The target is a HigA-family addiction module antidote protein from Pseudomonadota.

Target sequence: MPALKMTQTEFAQLIGVSRLSVSDLLHEKRALSPEMAVRIATLLRTTPESWLRTQEALSLWEVGQDPKRLLAVKPLSKARLMAS

Starting nanobody, numbered sequentially like the target: QVQLVESGGGVVQPGRSLRLSCAASGSLSDMKTIGWYRQAPGKQRELVASIRVRYGSTNYADSVKGRFTISRDNSKNTMYLQMNSLKPEDTAVYYCYARPPLTIIYYLLRTGDYWGQGTQVTVSS

This is the structural model for those sequences.
């Protein structure tokens, strides 16, 4: 999808939120909510689910780029998982 | 929009030091990564040093390790590059740089990385 040649202010106006709300989402001060996903999907003639899945994929990829986040958690053994 | 303005460049002799500053109009604490790139005449822009903002971890190009130190002052919303033991091969335009998080807003608006206009550093005898 090509970039939407518009400012944060214009985008905010088009989806009916404050520019601060868009800036907070850009800078990860708040997560993408279902309501926001509906607003964006309505504007772009897409589905809310596609934007939620896209943000999830981006967030998972970002976590994977920092191996320090992953070092402390070890998988349970298969035996322990199957005993329940 | 974030605007970045570099200062502190100049002409110095080999072995001397300079400190570059980068003042930001938007909060550097909101960025994923901040740092410095440089571009020498006829060469590609290259990373010099960066900070991953949330974790504070730093990264340096091999050519500057042990000589350069990146830092920031959150109260002044400014980052710095301390450049010690300067060599002629450090001659370049130095750009400060800030990358927002990877979000659908970043993707949709193609809010690219933020760059300063650059400050010249010349190391000559």
């Amino acid at each position: 999808m090509p970039a939407l040649k518009m400012t944060q202010t214009e985008f905010a106006q088009l989806i009916g939120v404050s520019r601060l709300s868009v800036s907070d989402l850009l800078h990860e001060k708040r997560a993408l909510s279902p309501e926001m996903a509906v607003r964006i999907a309505t504007l772009l003639r897409t589905t809310p689910e596609s934007w939620l899945r896209t943000q999830e994929a981006l967030s998972l990829w970002e976590v994977g780029q920092d191996p320090k986040r992953l070092l402390a958690v070890k998988p349970l053994s298969k035996a322990r998982l199957m005993a329940s | 929009q974030v605007q970045l303005v570099e200062s502190g460049g100049g002409v110095v002799q080999p072995g001397r030091s300079l400190r570059l500053s980068c003042a930001a109009s938007g909060s550097l604490s909101d960025m994923k990564t901040i740092g410095w790139y440089r571009q020498a005449p006829g060469k590609q822009r290259e990373l010099v040093a960066s900070i991953r903002v949330r974790y504070g971890s730093t990264n340096y190009a091999d050519s500057v390790k042990g000589r350069f130190t990146i830092s920031r002052d959150n109260s002044k919303n400014t980052m710095y590059l301390q450049m010690n033991s300067l060599k002629p091969e450090d001659t370049a335009v130095y750009y400060c740089y800030a990358r927002p998080p990877l979000t659908i807003i970043y993707y949709l608006l193609r809010t690219g990385d933020y760059w300063g206009q650059g400050t010249q550093v010349t190391v000559s005898s």

All structures and binding outcomes here come from computational prediction rather than measurement.

Q: The first candidate makes P101V in the starting nanobody, which serves as the template until bettered. P101, in CDR3, rests against target H27 and E28. Does the mutation favour or disfavour predicted binding?

A: It strongly disfavours predicted binding, leaving no reliable bound arrangement. Proline restricts the backbone, so it may hold CDR3 in a shape that valine cannot maintain.

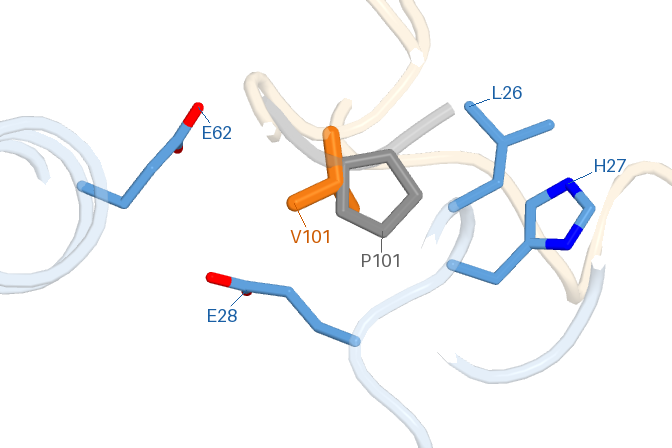
P101V near target H27 and E28, with the old side chain gray, the new one orange and target residues blue. These views use one predicted model apiece and draw its polar contacts as dashes; the text follows the consensus of the predictions, so the two can differ.

Q: Consider Y55Q/Y106L/L109V. Binder Y55, in CDR2, lies against target D66 and R69; in CDR3, Y106 meets L26, and L109 meets Q8 and F11. Should this candidate bind worse than the template?

A: Yes, it is predicted to bind far worse, with no dependable placement. All three side chains shrink, probably weakening the packing, but none can be blamed individually.

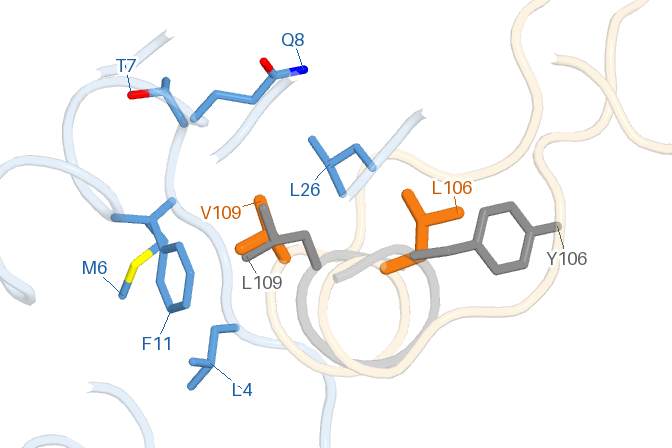
L109V and Y106L with target Q8, F11 and L26.

Q: L102V/I104F/I105M alters three CDR3 residues. L102 contacts target L58, W61 and E62; I104 sits among L32, W51, T54 and Q55; I105 meets F11, L25 and L26. Is the candidate expected to attach better?

A: No, it is expected to attach far less well, and its position is uncertain. All three replacements are hydrophobic, suggesting that this surface also demands particular shapes.

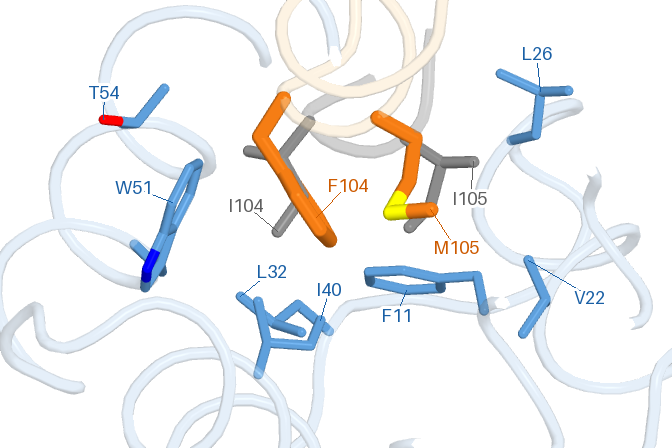
I104F and I105M with target F11, L26, L32 and W51.

Q: Take P101W/T103S/L108Y. P101 borders target H27 and E28. Binder T103 touches L26 and E28 and hydrogen-bonds to the L26 backbone, while L108 pairs backbones with L4 and nestles against L4, L44 and W51. Is predicted binding lost?

A: Yes, predicted binding declines sharply, and no convincing complex forms. Losing the proline could suffice, though tyrosine may also crowd the space around 108.

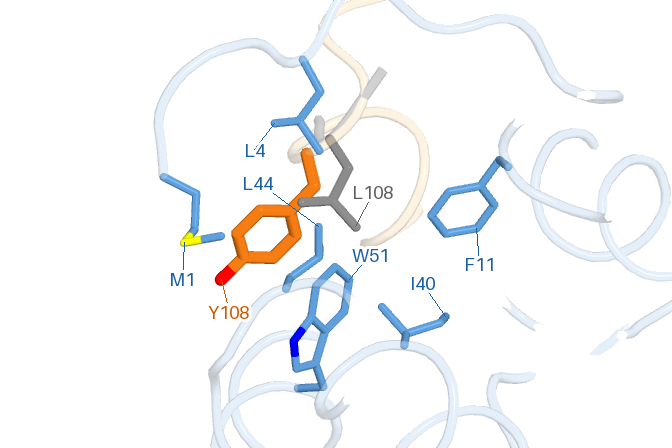
L108Y with target L4, L44 and W51.

Q: In the template, Y55 contacts target D66 and R69, L109 covers Q8 and F11, and R110 touches A3 and hydrogen-bonds to the M1 backbone. With Y55D/L109G/R110G, is predicted binding increased, decreased or unchanged?

A: Greatly decreased, with no trustworthy predicted placement. Two glycines remove packing surface and may loosen CDR3, while aspartate could repel target D66.

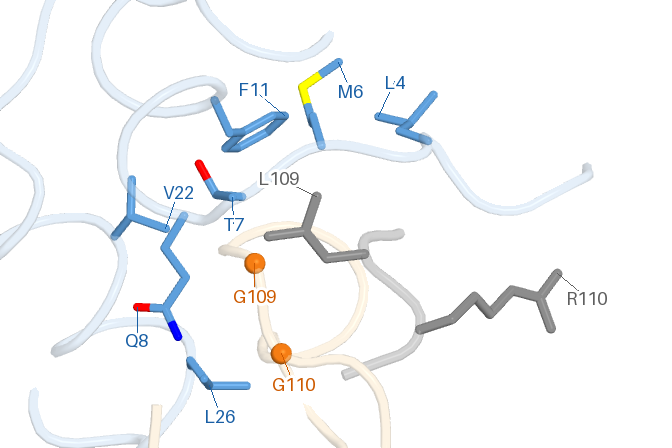
L109G and R110G overlaid on the template's pose, near target L4, Q8 and F11.

Q: Binder P100 grazes target L26 and H27, T103 bonds to the L26 backbone, and L108 lies against L4, L44 and W51. Does P100T/T103M/L108E favour or disfavour modelled binding?

A: It heavily disfavours modelled binding, and the contacts cannot be trusted. A charge in the hydrophobic setting of 108 is a plausible cost, but the other mutations may contribute.

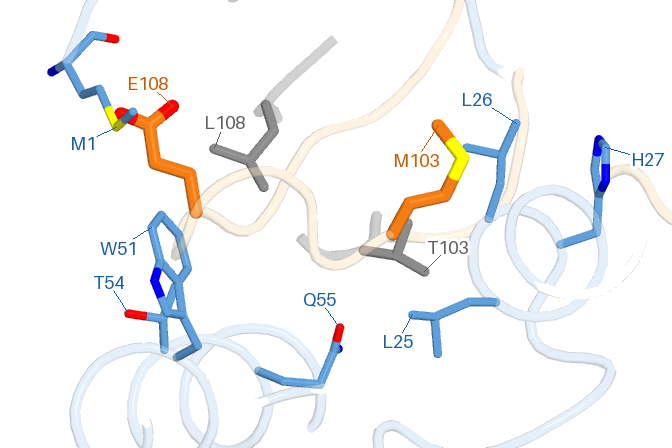
L108E and T103M overlaid on the template's pose, near target L26 and W51.

Q: T103F/I104N/L108F replaces the threonine beside target L26 and E28, plus two aliphatic residues that touch target W51. Should it bind worse than the template?

A: Yes, far worse by prediction, without a well-defined complex. Asparagine brings polarity into a largely hydrophobic pocket, and the two rings may not fit.

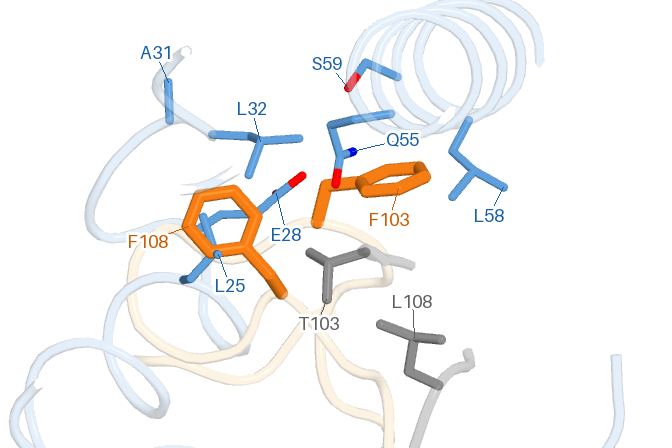
T103F and L108F overlaid on the template's pose, near target L25, E28 and L32.

Q: Binder R54, in CDR2, only brushes target E28. After R54F, is the nanobody predicted to attach better?

A: No, it is predicted to attach about as before, so the template stays. F54 finds no consistent partner. Binder K32 and P100 gain contact with target E62 and L26, respectively, while D30 leaves H27. The arginine apparently contributes little in this template.

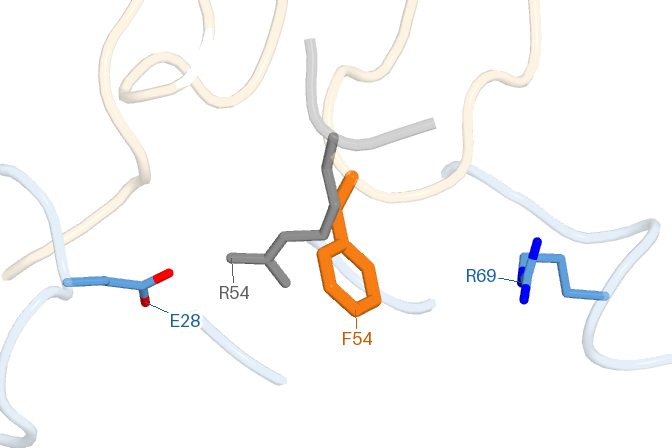
R54F with target E28 and R69.

Q: T103I alone changes the residue that touches target L26 and E28 and bonds to the L26 backbone. Is predicted binding lost?

A: Yes, predicted binding falls steeply, with no reliable placement. Isoleucine keeps threonine's branching but is larger and lacks the hydroxyl, so both fit and polarity may matter.

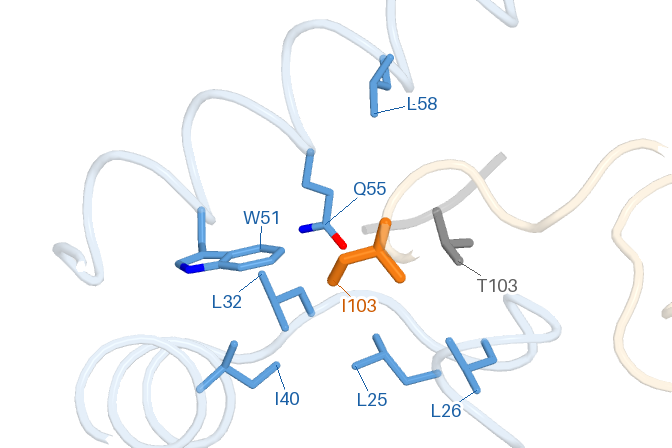
T103I with target L25, L26 and L32.

Q: Binder M31, in CDR1, skims target H27; R52, in CDR2, skims D66; and I104 packs among L32, W51, T54 and Q55. How would you classify the predicted effect of M31F/R52Y/I104V on binding?

A: Essentially unchanged in the prediction, and the template stays. F31 has no lasting contact, and Y52 just reaches target Q65. V104 loses L32 but retains the rest, including a backbone hydrogen bond to Q55, so a slightly smaller aliphatic residue seems acceptable.

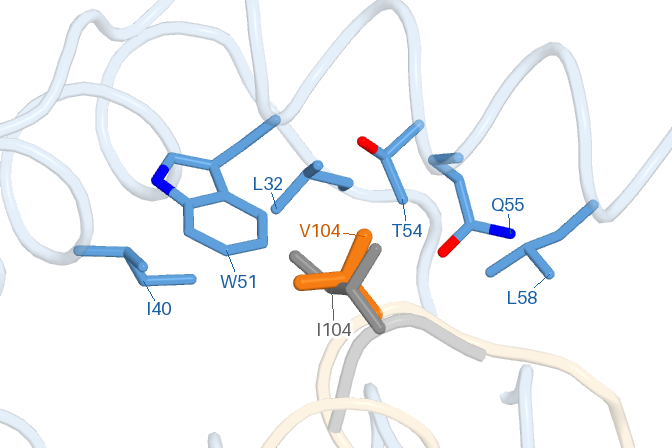
I104V with target L32, W51, T54 and Q55.

Q: Binder Y107, in CDR3, hydrogen-bonds to the backbone of target M1. Does Y107K favour or disfavour predicted binding?

A: It disfavours predicted binding, and the complex becomes uncertain. Flexible, charged lysine probably cannot reproduce a hydroxyl held in place by a rigid ring.

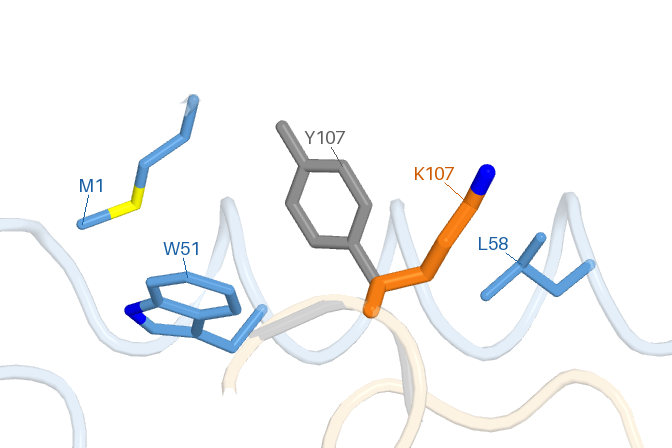
Y107K with target M1, W51 and L58.

Q: Binder Y114, late in CDR3, makes glancing contact with target L26. Should the Y114T candidate bind worse than the template?

A: No, it is predicted to bind better and becomes the template. T114 has no stable target contact, but binder R52 now forms a salt bridge with E62 and touches Q65, and K32 also reaches E62. The benefit seems indirect, perhaps from the nanobody settling differently without the ring.

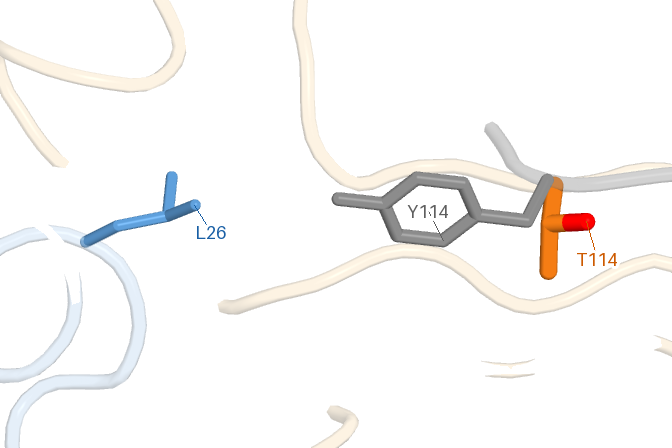
Y114T with target L26.

Q: Binder R52 now pairs with target E62 and touches Q65 and D66. I104 occupies the pocket by W51, and T111, in CDR3, grazes Q8 and L26. Is R52K/I104V/T111V expected to attach better?

A: No, the expectation is about as before, and it is not kept. K52 lacks the salt bridge, V104 loses target L32, and V111 packs against L26. Binder Y107 gains L58 and L108 gains P2, but R54 approaches the like-charged R69 and T103 loses its hydrogen bond. Gains and losses may cancel, and that bond alone seems not to explain threonine's importance.

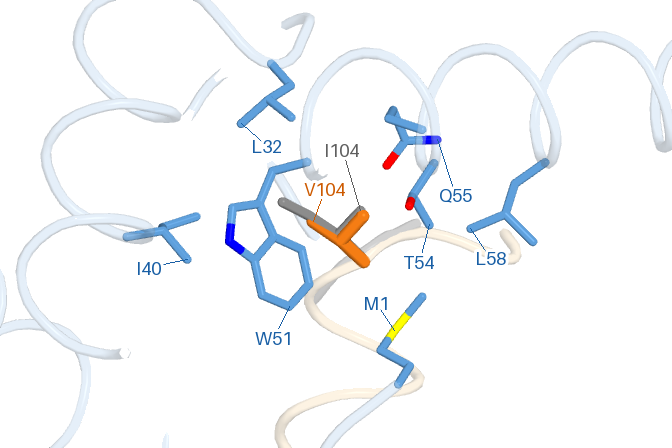
I104V with target L32, W51 and Q55.

Q: R52F/I104V/R110G changes the arginine paired with target E62, the isoleucine beside W51, and the arginine bonded to M1. Is predicted binding lost?

A: Yes, predicted binding declines. F52 keeps target Q65 and D66 without the salt bridge, V104 again loses L32, and G110 merely brushes A3. Binder K32 pairs with E62 but nears positive R69. Since earlier candidates tolerated V104 and other replacements at 52, R110G is the likeliest cause, though it is not isolated.

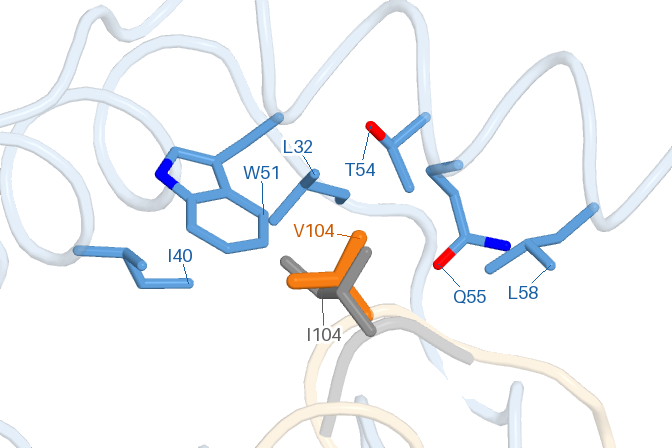
I104V with target L32, W51 and T54.

Q: Binder Y55 lies against target D66 and R69, and Y107 bonds to M1. L102 contacts L58, W61 and E62, with backbone hydrogen bonds to Q55 and E62. Does Y55F/L102I/Y107F leave predicted binding increased, decreased or unchanged?

A: Predicted binding is decreased. F55 hardly reaches its partners, I102 retains only W61, and F107 trades the M1 bond for contact with L58. Binder T111 gains L26, but the R99–E62 salt bridge, T103's hydrogen bond and I105's contact with V22 disappear. The tyrosine hydroxyls and leucine's shape may each matter.

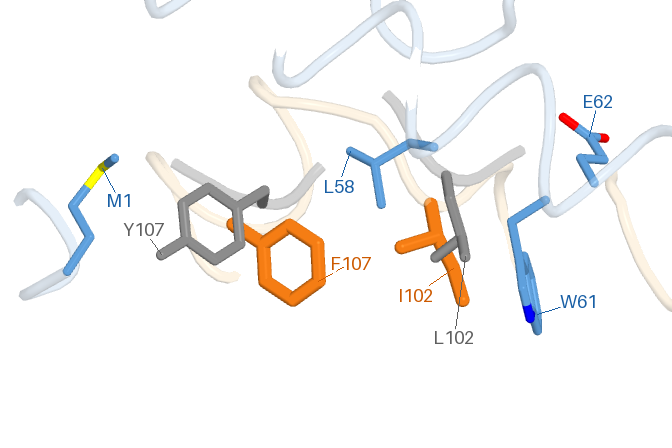
L102I and Y107F with target M1, L58, W61 and E62.

Q: Binder K32, in CDR1, forms a salt bridge with target E28 and touches E62. Y106 rests on L26, and T111 grazes Q8 and L26. Does K32R/Y106W/T111V favour or disfavour predicted binding?

A: It favours predicted binding and becomes the template. R32 keeps E62 but loses the E28 bridge, W106 lightly touches L26 and L58, and V111 packs against L26. Binder R99 and L102 lose their interactions with E62, and P100 leaves L26. Valine plausibly suits that hydrophobic neighbour, but the contacts do not clearly explain the gain, and no single mutation earns the credit.

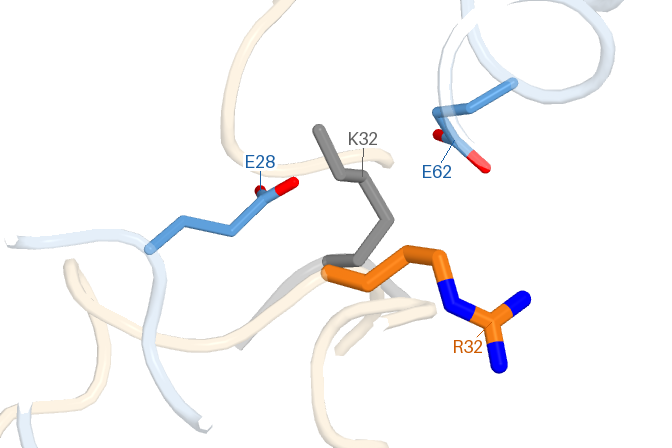
K32R with target E28 and E62.

The best design overall carries K32R/Y106W/T111V/Y114T. It is predicted to bind far better than the start, with moderate confidence in its interface.

Final sequence: QVQLVESGGGVVQPGRSLRLSCAASGSLSDMRTIGWYRQAPGKQRELVASIRVRYGSTNYADSVKGRFTISRDNSKNTMYLQMNSLKPEDTAVYYCYARPPLTIIWYLLRVGDTWGQGTQVTVSS

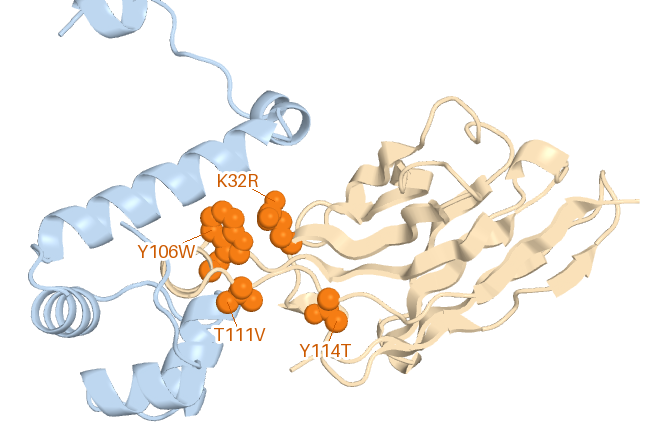
The final complex, with the target pale blue, the binder pale orange and side chains differing from the start as orange spheres.

The predictions favour a CDR3 that carries the interface with closely fitted aliphatic side chains: L102 against target L58 and W61, isoleucine or valine at 104 by W51, I105 against F11 and L26, and L108 and L109 by L4 and F11. They also favour keeping binder P101 and T103 near target E28, and Y107, probably with R110, bonded to the M1 backbone.

At the edges, the best model places binder Y55 against target D66 and R69, and forms salt bridges from binder D30 and R54 to target K29 and E28. Binder positions 31, 52 and 54 appear tolerant. Threonine is preferred to tyrosine at 114, while R32, W106 and V111 are supported as a set.

The predictions argue against replacing P101, T103 or Y107. Less certainly, because those mutations came in groups, they discourage rings or polar groups at 104 and 108, and glycines at 109 and 110.